The starting design is a 64-residue minibinder that lays its second strand alongside a strand of an RHS repeat domain-containing protein from Paraburkholderia sediminicola, with its second helix resting on the adjoining surface. All structures here are computed, and every effect on binding reflects a model's assessment of the interface rather than a measurement.

Target sequence: MTDTNGARTLSFSTIGGKVRPTGSSGSLTSAFAWDAAGNLLGTSTSGRNATYSYDDTGRPITATVRTASAVTITSVQYADLDSLHPSMIAMPNKVQAFVYDANGNVTGFSELSTDDATGERGFNAKSSGWQMTIGARYDASNR

Starting binder sequence: MTERERVIALAERLAEEHGLDVDVDAEPDDGEWAVEIYVKDGTLQQIRDFMRALRANGFTNVSL

The two are predicted to dock like this:
Amino acid sequence: MTDTNGARTLSFSTIGGKVRPTGSSGSLTSAFAWDAAGNLLGTSTSGRNATYSYDDTGRPITATVRTASAVTITSVQYADLDSLHPSMIAMPNKVQAFVYDANGNVTGFSELSTDDATGERGFNAKSSGWQMTIGARYDASNR
Amino acid sequence: MTERERVIALAERLAEEHGLDVDVDAEPDDGEWAVEIYVKDGTLQQIRDFMRALRANGFTNVSL
């Protein structure tokens, strides 16, 4: 398929029972890879590749971006529900943490520095020289 | 042992079980204990696992 705006050719395949894009060529060159279940495994374009991994329920848990000069990794943990609500996201030099109410609204957010310049250590990264604070509540009087 | 001391000791025990070095403070607030846990060293995974253990042991609103 070629459109006249940019002379671009698109490609598609049936993957996981649905028609999905697999790439383009011409004025924009790209590729898309899918697993048999229809999860996006990767994208590439000039000088940049991204790959993705998933947990057993199909939620994305890592994104790895590769260029000629760098590899960086973003990692995600979820709030342990059947939802796409992340509880933590680890990325180069930082982690973001989220707290939710019963309706799925964000009620808490923290961003903390880590010692992991590329994100390659994911959740094995450590806080960078600063004391992290965890807040909690406890009701011992009712038990 | 006071109730405050029991809450602090529980948080400290759970932290030690997860390889974390912590300082714990607890203050009474609205009929509960408002607990602050200062993590001096540890990985994000150790911290996540510790936070899950806190929730399993009666702590609520556990957050960074």
């Amino acid at each position: 398929m070629t459109d006249t705006n940019g002379a671009r050719t698109l490609s598609f395949s049936t993957i996981g029972g649905k028609v999905r894009p697999t790439g383009s060529s011409g004025s924009l060159t790209s590729a898309f890879a899918w697993d048999a279940a229809g999860n996006l495994l990767g994208t590439s374009t000039s000088g940049r590749n991204a790959t993705y991994s998933y947990d057993d329920t199909g939620r994305p848990i890592t994104a790895t971006v590769r260029t000629a000069s760098a590899v960086t990794i973003t990692s995600v943990q979820y709030a342990d529900l059947d939802s796409l609500h992340p509880s933590m996201i680890a990325m180069p030099n930082k982690v973001q943490a989220f707290v939710y109410d019963a309706n799925g609204n964000v009620t808490g957010f923290s961003e903390l520095s880590t010692d992991d310049a590329t994100g390659e250590r994911g959740f094995n990264a450590k806080s960078s020289g600063w004391q992290m604070t965890i807040g909690a509540r406890y009701d011992a009087s009712n038990r | 042992m006071t109730e405050r001391e029991r809450v602090i000791a529980l948080a400290e025990r759970l932290a030690e079980e997860h390889g974390l070095d912590v300082d714990v403070d607890a203050e009474p607030d609205d009929g509960e204990w408002a607990v602050e846990i200062y993590v001096k060293d540890g990985t994000l995974q150790q911290i996540r696992d510790f936070m899950r253990a806190l929730r399993a042991n009666g702590f609520t609103n556990v957050s960074l």

Binder residues W33, V35, I37 and V39 form backbone hydrogen bonds with target Y138, A136, I134 and M132, respectively. Binder T60 and S63 pair with the same stretch at target R137 and G135. From the second helix, L44 nestles among target V95, T114, F123 and A125, while F50 and M51 cover target I134. Each variant is made from the best design so far, called the parent.

The first mutation is Y38P, in the binder's second strand, and predicted binding improves. Proline lies against target Q131 and T133 just as tyrosine does, while contact with target M132 passes from binder V39 to L44. Since the contacts change so little, the ring may help by holding the backbone in a shape suited to pairing. Y38P is carried forward.

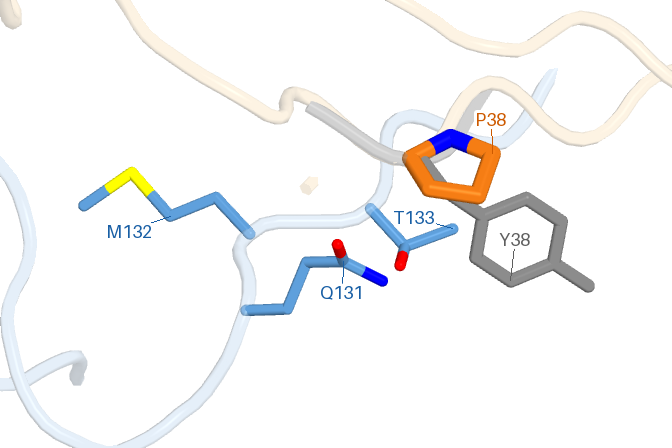
Y38P beside target Q131, M132 and T133, with the old side chain in gray, the new one in orange and target residues in blue. Dashes in these pictures mark polar contacts in a single prediction; some don't hold up in repeat predictions, and the text doesn't count them.

Relative to the parent, R52P in the second helix is expected to bind far worse. Arginine only grazes target Y78, and proline finds no lasting partner. Despite some new contacts elsewhere, binder M51 leaves target I134 and binder L64 loses its hydrogen bond to target S110. Proline probably distorts the helix, disturbing residues that contribute more than the arginine itself.

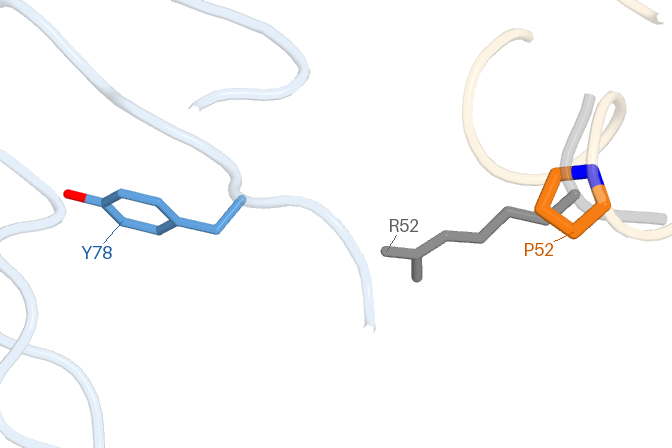
R52P shown with target Y78.

The predicted affinity of the L44V variant sinks far below that of the parent. At the start of the second helix, leucine touches target V95, T114, F123, A125 and M132, and its backbone bonds to F123 and A125. With valine, the binder cannot be placed reliably. A shorter side chain that branches next to the backbone presumably fails to fill this largely hydrophobic pocket.

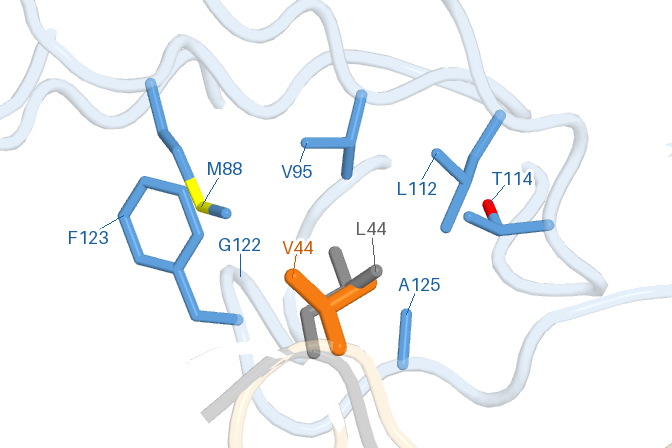
L44V among target V95, T114, F123 and A125.

F59D, in the loop after the second helix, is computed to be unfavorable. Phenylalanine covers target A136 and Y138, whereas aspartate merely brushes target R137, and binder W33 also loses its packing against Y138. A small, charged group appears to be a poor substitute for a ring on this nonpolar patch.

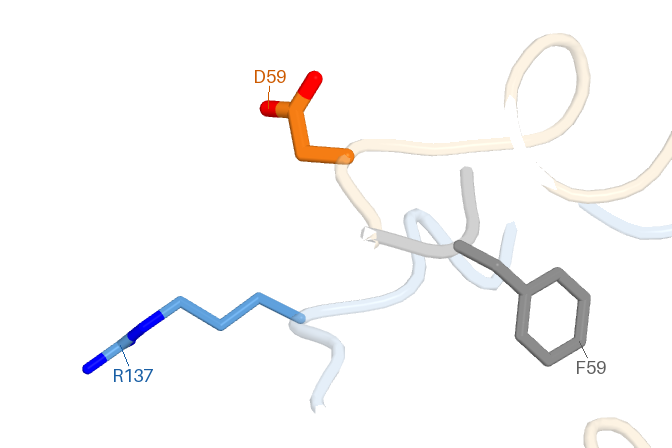
F59D near target R137, with the parent binder superimposed on the variant's pose.

Against the target, the W33Y variant is modelled to perform on par with the parent. This second-strand position keeps its backbone hydrogen bond to target Y138 but gives up tryptophan's packing against Y138 and A140, while binder E32 gains contact with Y138. The preserved pairing and the neighbor's new contact may offset the smaller ring. The parent keeps tryptophan.

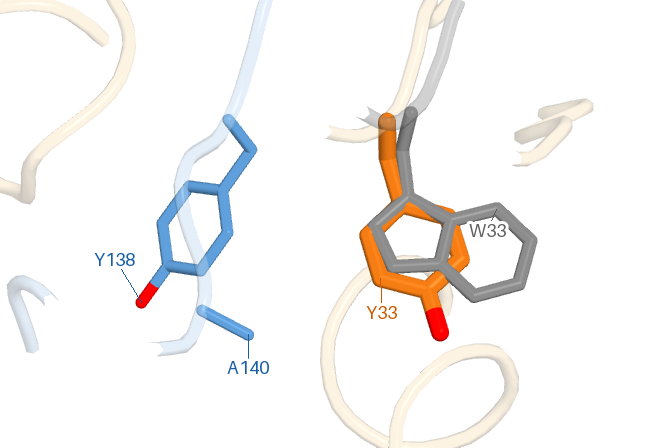
W33Y alongside target Y138 and A140.

With P38F, predicted binding worsens. Proline meets both Q131 and T133 of the target, but phenylalanine meets only T133. That loss is unlikely to be the whole explanation, because the original tyrosine touches both and also trails proline. A benefit from proline's restricted backbone would fit all three residues.

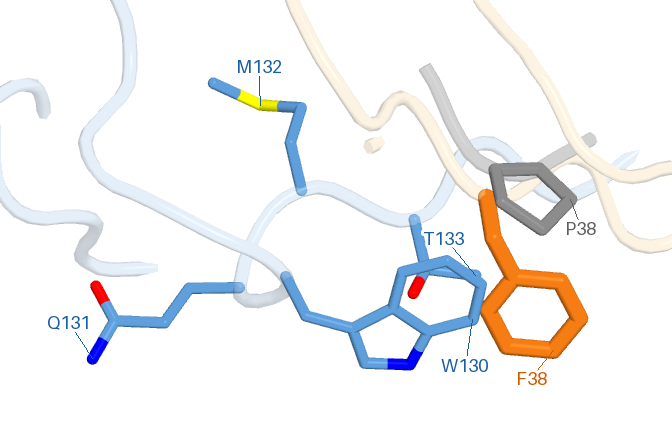
P38F with target W130, Q131, M132 and T133.

Compared with the parent, I47Y in the second helix is predicted to bind less well. Isoleucine sits at the fringe of target M132 and I134, whereas tyrosine presses against target L112 and M132 and hydrogen-bonds to S127. Other contacts form too, but binder D41 loses its salt bridge to target K126, and binder L44 its packing with target A125 and M132. The bulky ring seems to gain its contacts at the expense of more valuable ones.

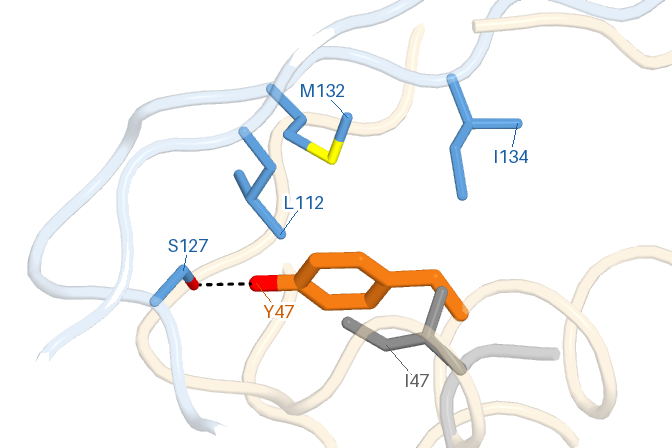
I47Y amid target L112, S127, M132 and I134.

The L44P variant's computed affinity falls far below the parent's. Where leucine fills the pocket around target V95, F123 and A125, proline yields no dependable bound arrangement. It lacks both leucine's reach and a backbone amide hydrogen to donate. Together with the valine result, this suggests that hydrophobicity alone is insufficient and that the pocket needs leucine's length and shape.

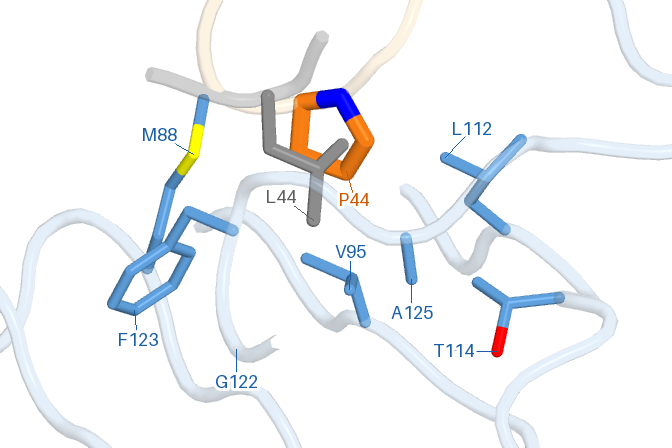
L44P among target V95, T114, F123 and A125.

M51D, in the second helix, is predicted to be strongly unfavorable. Methionine rests on target I134, and with aspartate the binder's position becomes uncertain, so no new contacts can be read. The likely cause is the cost of burying a charge against a hydrophobic side chain, perhaps compounded by aspartate's weak tendency to form helices.

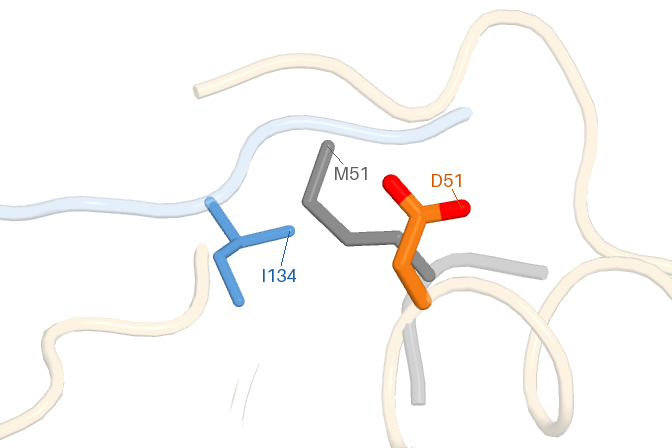
M51D next to target I134.

The A34V variant, altered in the second strand, is modelled to outperform the parent. Alanine and valine both make only glancing contact with target A136 and R137. Elsewhere, binder I47 settles onto target I134, while target R137 loses a hydrogen bond from binder D29 and packing from binder E32. These shifts do not clearly explain the gain, but valine favors strand geometry and may steady the pairing segment. A34V joins Y38P in the parent.

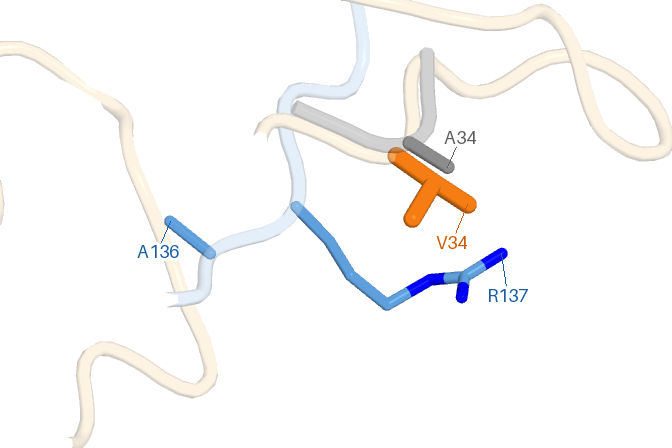
A34V beside target A136 and R137.

For T60E, in the binder's C-terminal loop, the computed consequence is weaker binding. Both residues form the same backbone hydrogen bond with target R137, and no other contact changes, leaving the decline unexplained. Glutamate gains no salt bridge despite the nearby arginine.

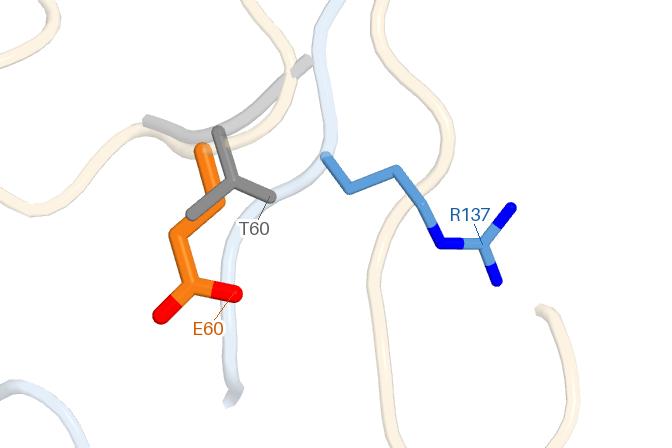
T60E shown with target R137.

Relative to the parent, M1P is expected to bind worse. Neither residue at the binder's N-terminus engages the target consistently. The contact between binder I47 and target I134 disappears, but how the terminal mutation would cause this is unclear, and any effect is presumably indirect.

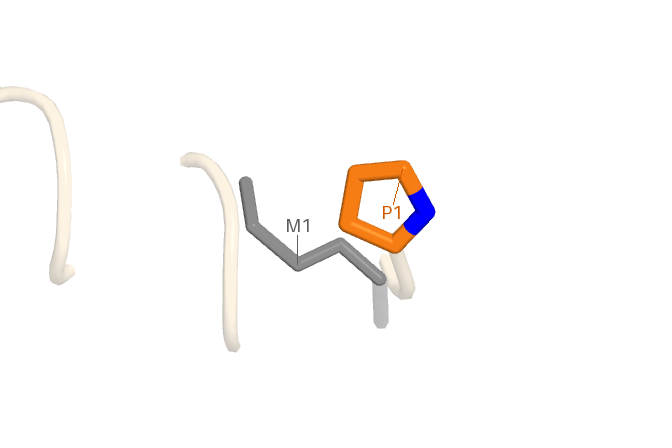
M1P, with no target residue near enough to be drawn.

The R48F variant's predicted affinity drops below that of the parent. In the second helix, arginine hydrogen-bonds to target Q77 and lies against Q77 and M88. Phenylalanine keeps M88 and reaches target A97 and L112, but has no side-chain group for the hydrogen bond. Binder L44 also loses its contact with target T114 and its backbone bond to F123, suggesting that the ring both removes a polar link and unsettles the neighboring anchor.

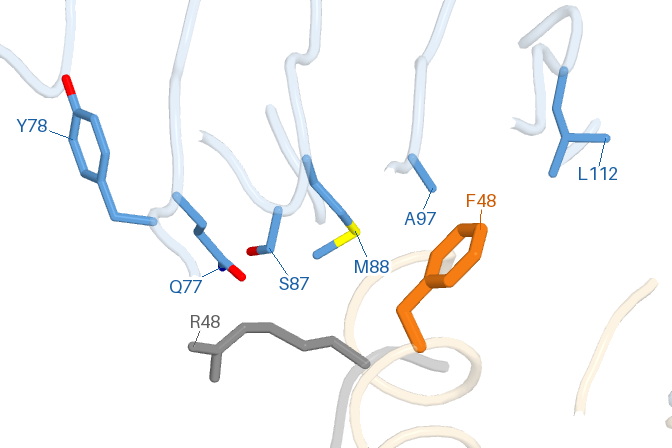
R48F with target Q77, M88, A97 and L112.

R48Q, at the same position, is computed to be favorable. Glutamine stays against target M88 and exchanges the hydrogen bond to Q77 for one to target S87, with no changes elsewhere. Set beside arginine and phenylalanine, it suggests that this site prefers a moderately sized, neutral polar side chain that can bond without disturbing its neighbors. R48Q is carried forward.

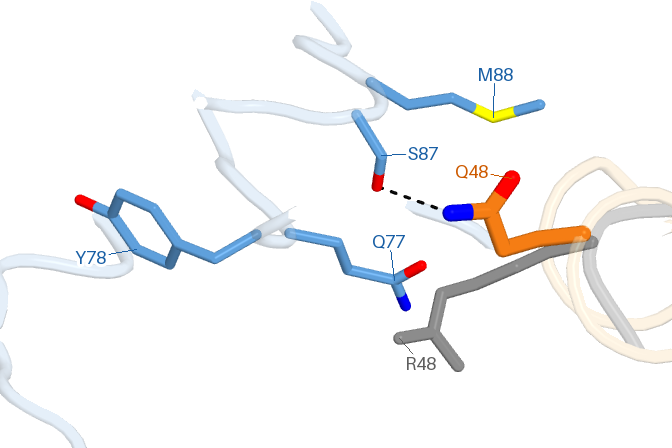
R48Q with target Q77, Y78, S87 and M88.

Against the target, the T43M variant is predicted to fare far worse than the parent. Threonine, just ahead of the second helix, touches target N124 and K126. Methionine retains only N124, while binder I47 and L64 gain contact with target M132. So small a change hardly accounts for the size of the decline. Threonine often caps the start of a helix, and losing such a cap could destabilize the segment bearing L44.

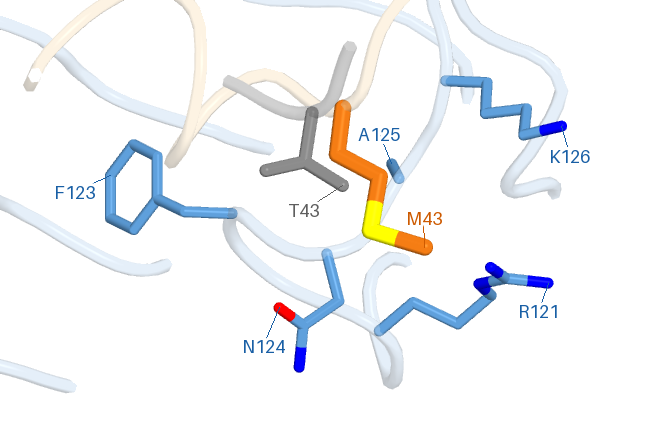
T43M near target F123, N124, A125 and K126.

With I37F, in the second strand, predicted binding holds. The backbone hydrogen bond to target I134 persists, and the ring adds packing against that residue. Binder V39 and L64 gain contact with target M132, but binder G31 loses its backbone bond to target A140, and binder V35 and P38 lose their packing with target A136 and T133, respectively. The gains and losses appear to cancel, and isoleucine stays.

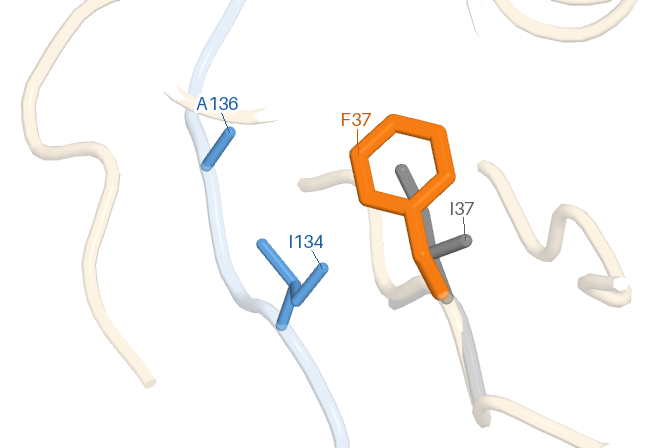
I37F beside target I134 and A136.

The best design overall combines A34V, Y38P and R48Q. Its interface is modelled with confidence, and it is predicted to bind far better than the starting design.

Final binder sequence: MTERERVIALAERLAEEHGLDVDVDAEPDDGEWVVEIPVKDGTLQQIQDFMRALRANGFTNVSL

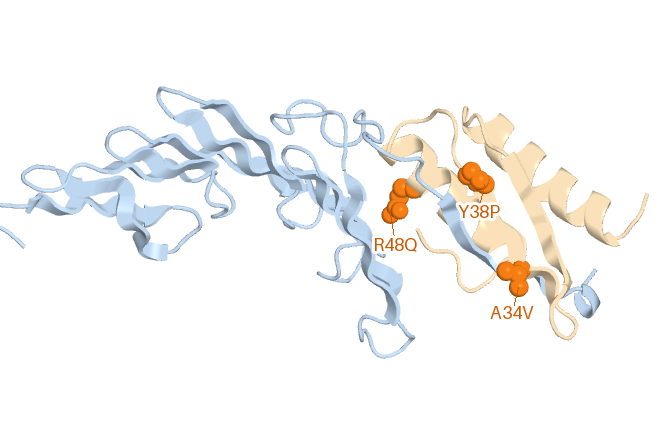
The final complex, with the target in pale blue, the binder in pale orange and the side chains from A34V, Y38P and R48Q as orange spheres.

For this target, the predictions favor a binder that pairs its backbone along target M132 to Y138, supported by valine at binder position 34 and proline at 38. The hydrophobic load falls on leucine at 44, in the pocket around target V95, F123 and A125, on methionine at 51, over target I134, and on phenylalanine at 59, against target A136 and Y138. Among polar residues, they favor threonine at binder positions 43 and 60 and glutamine at 48, within reach of target S87. Tyrosine at 33 and phenylalanine at 37 are tolerated without benefit. The predictions argue against proline at 1, 44 or 52, a shorter side chain at 44, aspartate on the nonpolar patches, and aromatic rings at 47 or 48, where added contacts come with a poorer fit for L44.